The target is a STAS/SEC14 domain-containing protein from Chloroflexota.

Target sequence: MTGEIDVPTIRTAILEAGKVIPEHQCNRIIGDFRETTLLMGTMDILHLYEFWIQTLKTNKVNQHESKRAIYINPDQKNREKFRFFETIAVNRNSRVKIFYEFDQAEEWIGK

Starting minibinder sequence: MERERRRERRERLRERMEEMAERLRERLRENGDEGGAVAVLLYDPEEKIIHLRFVPAQSKEKQ

In silico complex, binder last:
Amino acid sequence: MTGEIDVPTIRTAILEAGKVIPEHQCNRIIGDFRETTLLMGTMDILHLYEFWIQTLKTNKVNQHESKRAIYINPDQKNREKFRFFETIAVNRNSRVKIFYEFDQAEEWIGK
Amino acid sequence: MERERRRERRERLRERMEEMAERLRERLRENGDEGGAVAVLLYDPEEKIIHLRFVPAQSKEKQ
Repeated sequence: MTGEIDVPTIRTAILEAGKVIPEHQCNRIIGDFRETTLLMGTMDILHLYEFWIQTLKTNKVNQHESKRAIYINPDQKNREKFRFFETIAVNRNSRVKIFYEFDQAEEWIGK
Repeated sequence: MERERRRERRERLRERMEEMAERLRERLRENGDEGGAVAVLLYDPEEKIIHLRFVPAQSKEKQ
């Protein structure tokens, strides 16, 4: 079963998250990407990060208080793209972390 | 006991997300949309966490 995800699909998810966060006053997101395949290149990942930051700003969400856990399999297809996104975010002081166990993601996100 | 409670909550969350995914798939079929994947976002008020999952527009079998 393949969940192929392209750039427009993720941009739409980012826009929706930007509405859901203030709606519930919650900036803690766990994303389950275990059944996904990323159809995008390295530059697309950078631009998606920038779009995420812009969307948070537009919705007046403090990016340093926002947490996002990325839940993937240890043998995840396109694992290096998820790690690249994590590296971009960490280098820019965003709270993003990859997890291979849901319980660990849940514990981290609730802090 | 805490481990068992977390497992049950996770199962309920999975069921709710699958229900939302099925409703979204049904709407996409009615409108003739059929490619790609869509994002489902569900707020868990008990844990105060937003859950995001991408589901295919086509039907999906439970694991």

All structures and outcomes described here are computed predictions, and none has been measured.

## Design 1: R6Y, K48A, I49T

The starting binder is the first parent sequence. Its Ile49 packs against target Ile30 and Ile109, while its Arg6 and Lys48 only graze the surface. With R6Y, K48A and I49T, predicted association deteriorates sharply, and the edits are dropped. No reliable pose emerges; a weakened hydrophobic contact at position 49 is one possible cause.

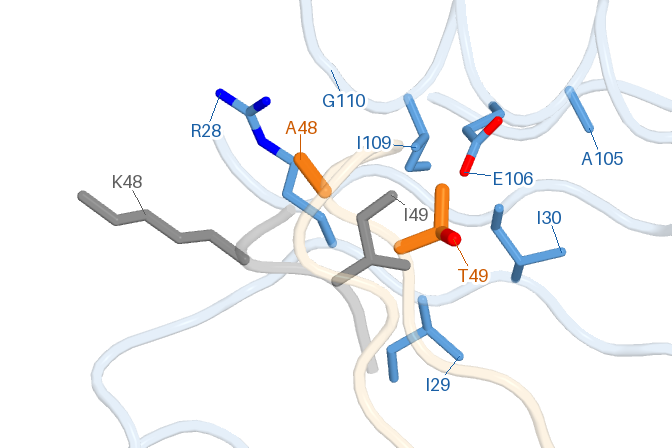
I49T and K48A overlaid on the parent pose near target Arg28, Ile30 and Ile109, with old side chains gray, new ones orange and target residues blue. Each close-up shows one of several predicted models, with close polar atoms joined by dashes; the discussion ignores those that don't recur across predictions.

## Design 2: K48P, H51N, L52A

In the binder's second strand, Lys48 brushes target Arg28, His51 touches target Phe102, and Leu52 forms backbone hydrogen bonds with target Ile30 and Asp32. Together, K48P, H51N and L52A greatly destabilize the modelled complex and are discarded. The binder cannot be placed confidently, perhaps because proline distorts the pairing strand.

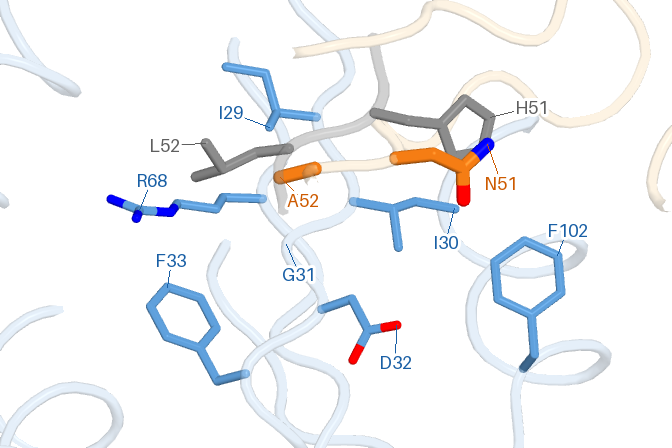
L52A and H51N overlaid on the parent pose near target Ile30, Asp32 and Phe102.

## Design 3: L13Q, I50L, H51W

Binder Ile50 sits among target Val20, Ile21, Cys26 and Ile29; binder His51 meets target Phe102, and binder Leu13 has no steady partner. For L13Q, I50L and H51W, the predicted result is a loss relative to the parent sequence, which stays. Trp51 retains its contact, but Leu50 trades target Ile21 and Cys26 for Ala17, suggesting that isoleucine's shape fits better.

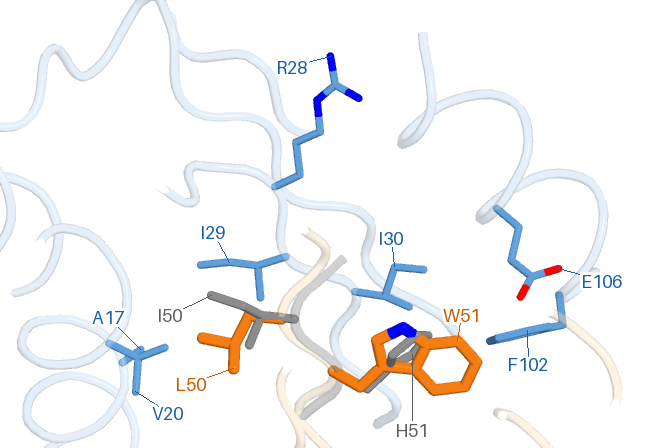
I50L and H51W with target Ala17, Val20, Ile29 and Phe102.

## Design 4: Y43E, L52P

Tyr43, in the binder's first strand, rests on target His24 and Cys26, while binder Leu52 pairs with the target strand. The Y43E, L52P variant is predicted to bind far worse and is rejected. It has no dependable pose. Proline lacks a backbone amide hydrogen and probably interrupts pairing, although losing the aromatic ring may also matter.

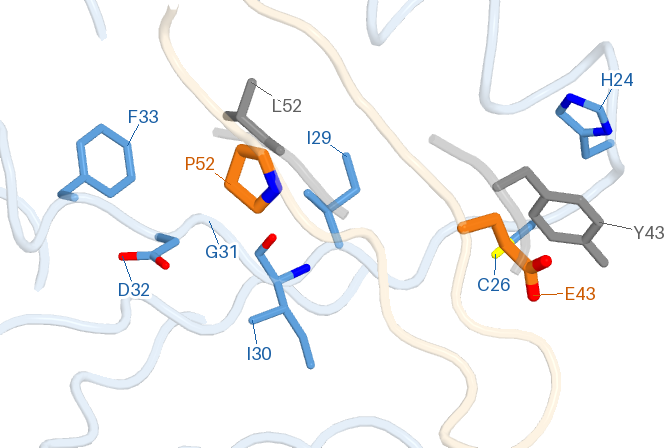
Y43E and L52P overlaid on the parent pose near target His24, Cys26, Ile30 and Asp32.

## Design 5: R9E, L41I

Binder Arg9, in the helix, forms a salt bridge with target Glu106, and binder Leu41 touches target Glu16 and Ala17. Introduced into the parent sequence, R9E and L41I produce no net change in predicted binding and are not kept. The bridge disappears while Ile41 adds target Val20, so the effects may be small or offsetting.

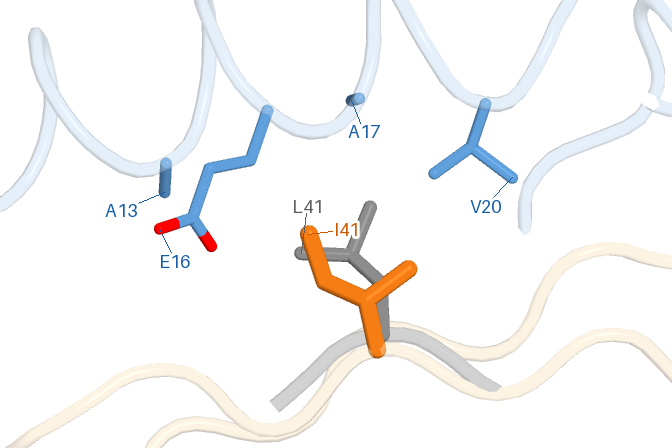
L41I with target Glu16, Ala17 and Val20.

## Design 6: A37L, L52F

Binder Ala37 skims the target's N-terminal segment, and binder Leu52 lies against target Gly31. With A37L and L52F, predicted association holds, and the parent sequence stays. Leu37 reaches target Gly3 and Ile5, while Phe52 preserves strand pairing and adds target Ile29 and Phe33. The extra contacts bring no evident benefit.

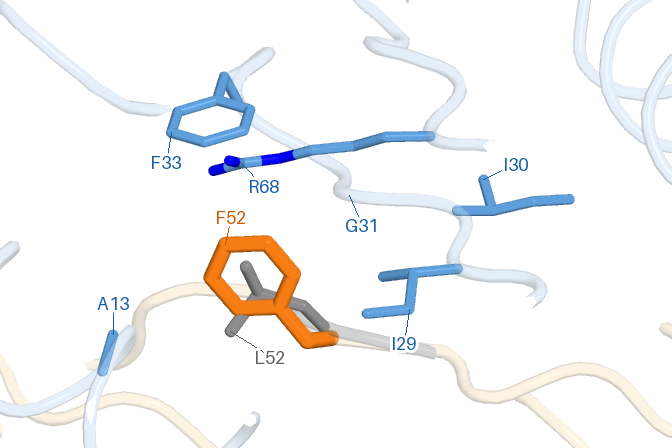
L52F with target Ile29, Gly31 and Phe33.

## Design 7: L52V, F54D

Near the strand-pairing Leu52, binder Phe54 nestles among target Ile5, Thr9, Ala13, Phe33 and Thr36. L52V and F54D destabilize the computed complex and are dropped. The binder relocates, with Asp54 hydrogen bonding to target His24 and Val52 unpaired. A charge probably suits the largely nonpolar original site poorly.

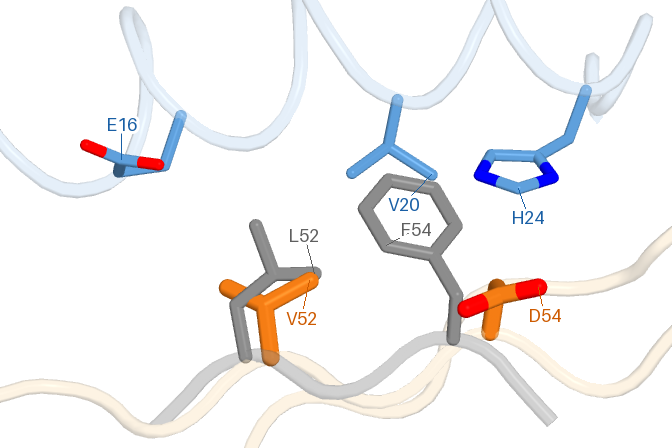
F54D and L52V near target Glu16, Val20 and His24, with the old binder overlaid on the new pose.

## Design 8: R6K, A39E, F54W

Binder Ala39 and Phe54 both contact target Ala13, while binder Arg6 is peripheral. For R6K, A39E and F54W, the result is a large predicted loss of binding, and none is retained. The pose is uncertain, but tryptophan may crowd the site, or Glu39 may repel target Glu16.

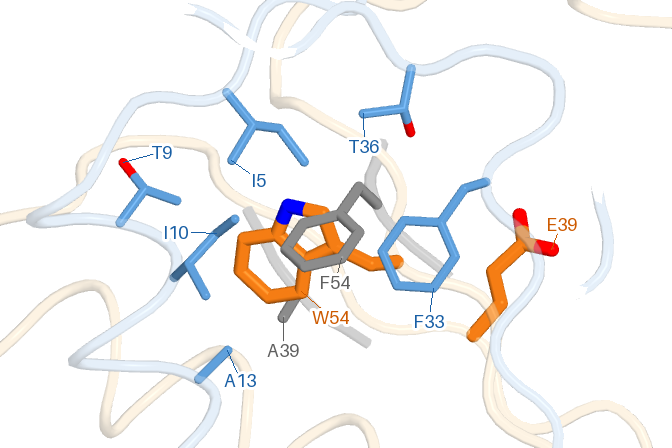
F54W and A39E with target Ile5, Ala13 and Phe33.

## Design 9: R6Q

Arg6, in the binder helix, only brushes target Glu106 and Glu107. The R6Q variant is predicted to bind about equally and is not adopted. Gln6 still grazes target Glu106, suggesting that this positive charge contributes little.

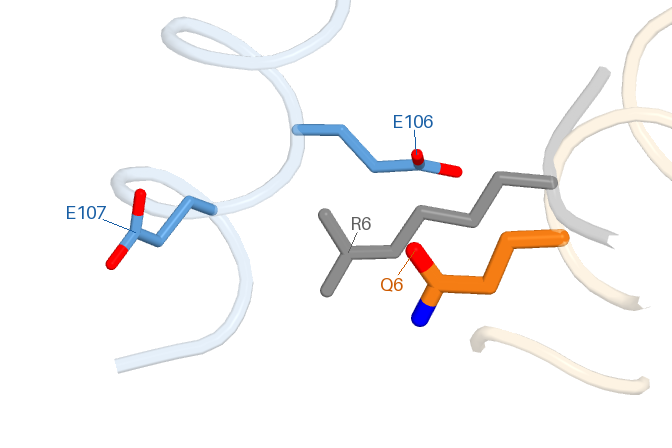
R6Q with target Glu106 and Glu107.

## Design 10: L13E, I49E, P56I

Binder Ile49 covers target Ile30 and Ile109, whereas binder Leu13 and Pro56 make little or no contact. Introduced into the parent sequence, L13E, I49E and P56I produce a predicted loss in binding and are discarded. The pose changes, and none of the new residues finds a steady partner. As with threonine, a polar residue at 49 may be unsuited to this hydrophobic patch.

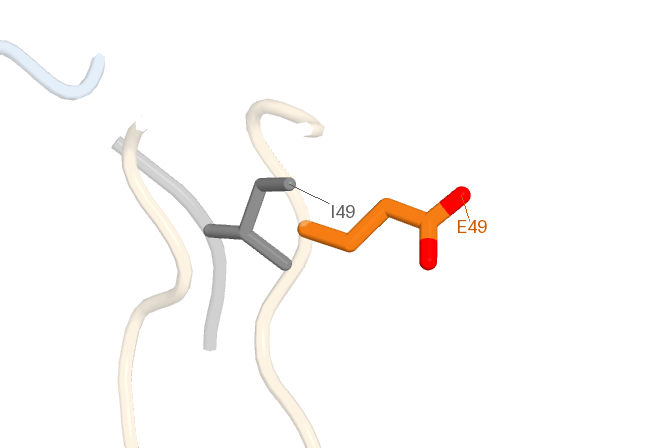
I49E, with the old binder overlaid on the new pose.

## Design 11: F54A

F54A removes the binder ring lying among target Ile5, Thr9, Ala13, Phe33 and Thr36. With this edit, predicted association improves, and the variant becomes the parent sequence. Ala54 still touches target Phe33 and gains a backbone hydrogen bond to target Asp32; another forms between binder Gly36 and target Gly3. The smaller residue may let the backbones settle together, although some Phe54 designs also form the Asp32 bond.

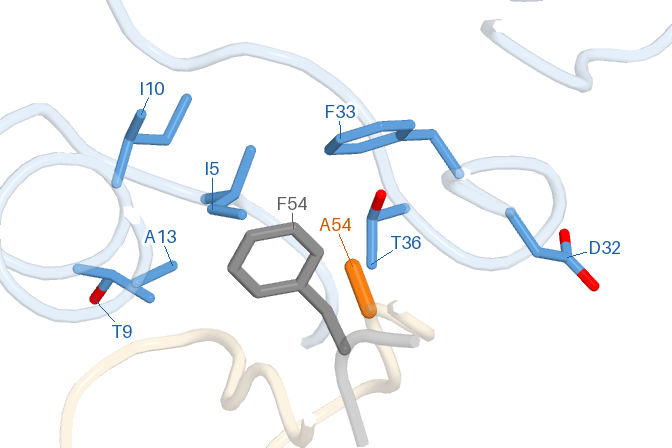
F54A with target Ile5, Ala13, Asp32 and Phe33.

## Design 12: V38I, A39Y

In the binder's first strand, Val38 and Ala39 barely reach the target helix around Thr9 and Ala13. V38I and A39Y stabilize the modelled complex, and both are carried forward. Tyr39 lies along target Thr12, Ala13 and Glu16 and hydrogen bonds to Glu16, while Ile38 has no steady contact. Tyrosine's reach is a plausible explanation, but the edits are not tested separately.

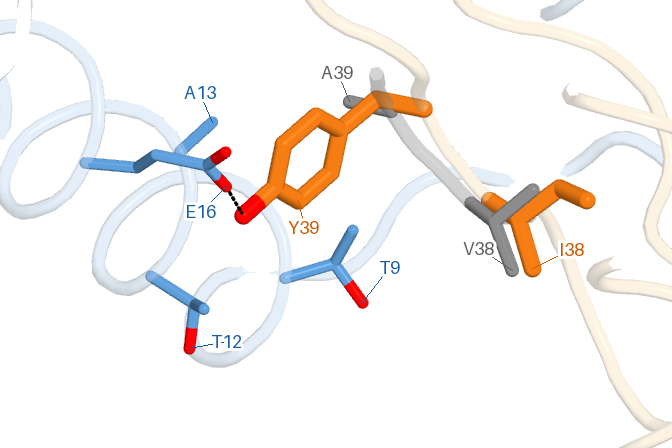
A39Y and V38I with target Thr9, Thr12, Ala13 and Glu16.

## Design 13: A37V, I50L

Binder Ala37 now shares a backbone hydrogen bond with target Glu4, and binder Ile50 still reaches target Ile21 and Cys26. For A37V and I50L, predicted binding falls below that of the parent sequence, which stays. Those contacts vanish, though Val37 packs against the target's N-terminal loop, and binder Tyr39 leaves target Glu16. Either edit could disturb the fit.

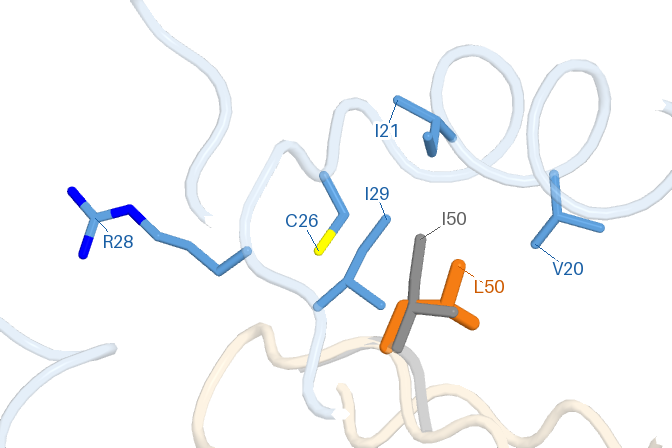
I50L with target Val20, Ile21, Cys26 and Ile29.

## Design 14: R10L, R53F, A54R

Binder Arg10 forms salt bridges with target Asp103 and Glu106, binder Arg53 with target Glu35, and binder Ala54 pairs with target Asp32. The R10L, R53F, A54R variant is expected to bind far worse and is rejected. In a different pose, Arg54 meets target His24 while Leu10 and Phe53 lack steady partners. Lost salt bridges and a charge at 54 may both contribute.

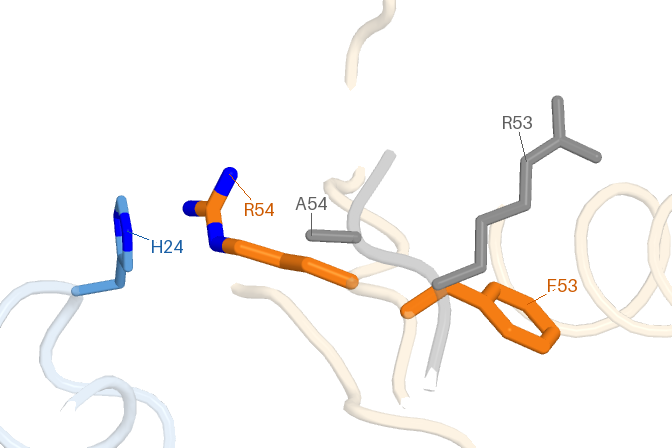
A54R and R53F with target His24, the old binder overlaid on the new pose.

## Design 15: A37V, I50Y, A57N

Binder Ala37 adjoins the target's N-terminal loop, binder Ile50 occupies the site around target Val20 and Ile29, and binder Ala57 has no steady contact. Introduced together, A37V, I50Y and A57N produce a large predicted loss in binding and are dropped. No credible pose remains, possibly because tyrosine is too bulky at 50.

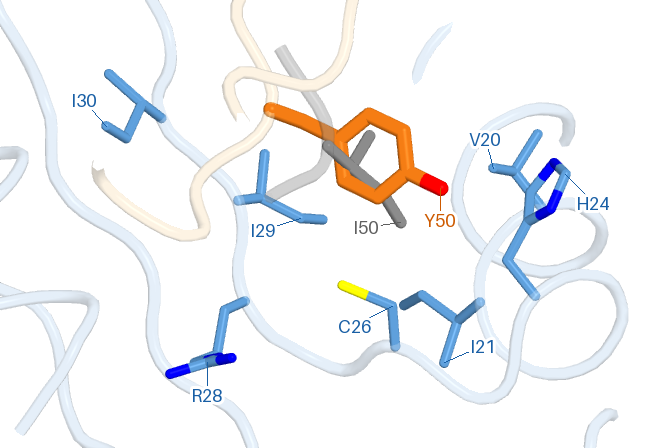
I50Y overlaid on the parent pose near target Val20, Ile21, Cys26 and Ile29.

## Design 16: R14E, L41N, H51W

Binder Leu41 touches target Glu16, binder His51 touches target Ile30 and Phe102, and binder Arg14 has no regular partner. With R14E, L41N and H51W, predicted association deteriorates, so the parent sequence stays. Trp51 keeps only Phe102, Asn41 scarcely reaches the target, and binder Tyr39 loses its bond to target Glu16. Looser packing on the target helix may be responsible.

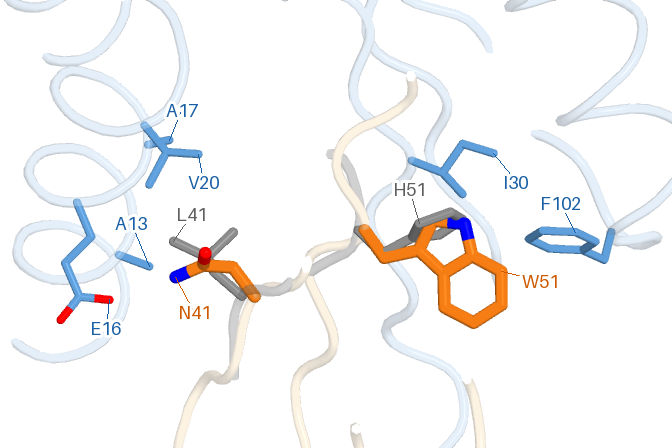
H51W and L41N with target Glu16, Val20, Ile30 and Phe102.

## Design 17: N31R, A54F, V55Y

Binder Ala54 contacts target Asp32, Phe33 and Thr36, binder Val55 grazes target Glu35, and binder Asn31 has no steady contact. N31R, A54F and V55Y stabilize the predicted complex, and all enter the parent sequence. Phe54 keeps the Asp32 backbone bond and adds target Ile5, Ile10 and Ala13; Tyr55 rests on target Glu35, and Arg31 stays unengaged. Because removing Phe54 helped earlier, either its value depends on its surroundings or the other edits supply the gain.

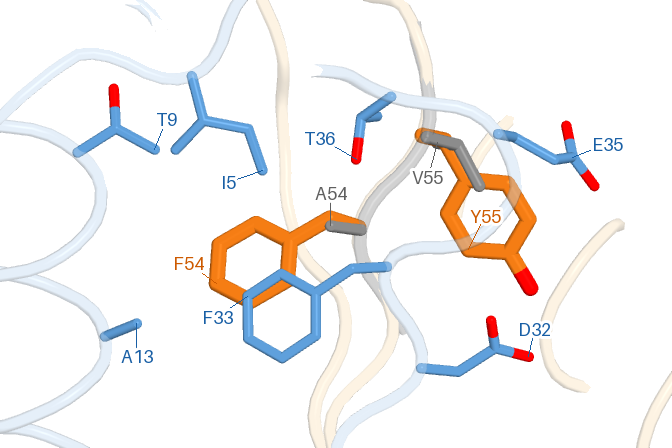
A54F and V55Y with target Ile5, Ala13, Asp32, Phe33 and Glu35.

## Design 18: E34T

Glu34 lies in a binder loop without lasting target contact. For E34T, the predicted result is parity with the parent sequence, which is retained. Thr34 is likewise unengaged, and new hydrogen bonds from the backbones of binder Gly36 and Ala57 to target Thr2 apparently add little.

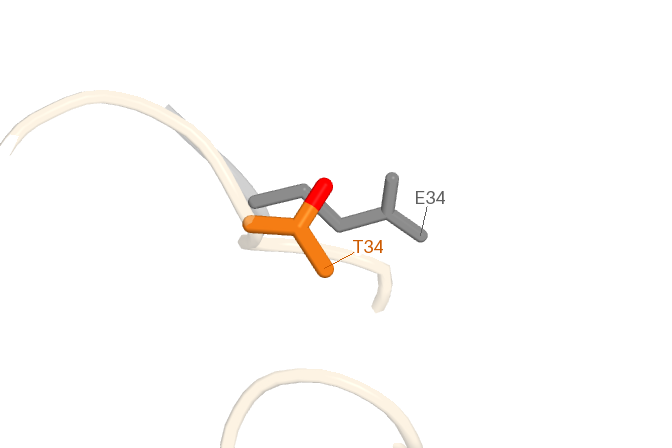
E34T, with no target residue near enough to show.

## Design 19: Y39W, L41V, H51R

Binder Tyr39 and Leu41 both engage target Glu16, and binder His51 touches target Phe102. The Y39W, L41V, H51R variant is predicted to bind far worse and is discarded. Trp39 keeps the packing but not the hydrogen bond, Val41 makes only marginal contact, and binder Ala37 loses its bond to target Glu4. These losses may outweigh a new salt bridge from Arg51 to target Glu106.

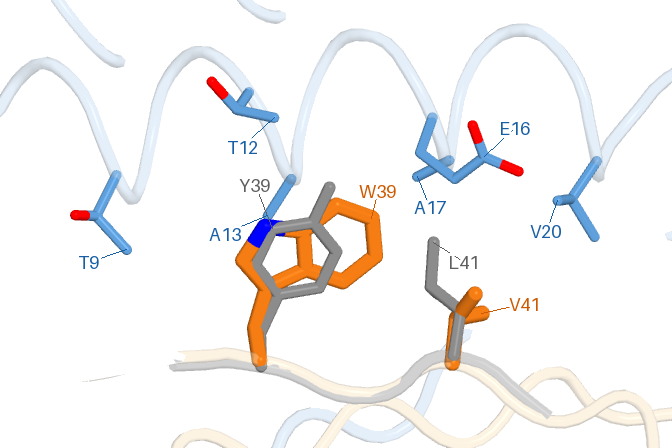
Y39W and L41V with target Thr12, Ala13 and Glu16.

## Final design and target preferences

Design 17 is the best overall and is predicted to bind far better than the start. It carries N31R, V38I, A39Y and V55Y, with Phe54 restored.

Final sequence: MERERRRERRERLRERMEEMAERLRERLRERGDEGGAIYVLLYDPEEKIIHLRFYPAQSKEKQ

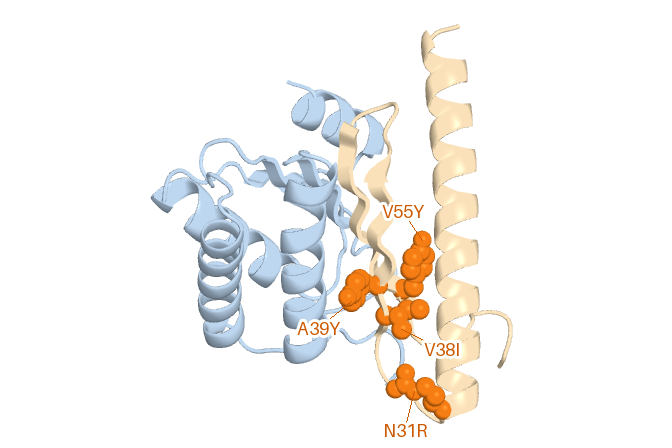
The final complex, with the target pale blue, the binder pale orange and side chains that differ from the start as orange spheres.

The predictions favor a binder strand whose positions 50, 52 and 54 pair with the backbone of target Arg28, Ile30 and Asp32. Hydrophobic side chains flank this pairing: binder Ile49 against target Ile30 and Ile109, binder Ile50 among target Val20, Ile21, Cys26 and Ile29, leucine or phenylalanine at 52, and alanine or phenylalanine at 54, depending on context.

Around this core, the favored binder places Tyr39 and an aliphatic residue at 41 against target Glu16, a small Ala37 beside the N-terminal loop, and Tyr43 on target His24 and Cys26. Its His51 and Arg10 meet target Phe102, with Arg10 also bridging to target Asp103, and its Tyr55 covers target Glu35.

The predictions disfavor proline at binder positions 48 and 52, polar residues at 49, leucine or tyrosine at 50, replacement of His51, and charge at 54. Most of these preferences are inferred from combined edits, and added contacts alone do not ensure better predicted binding.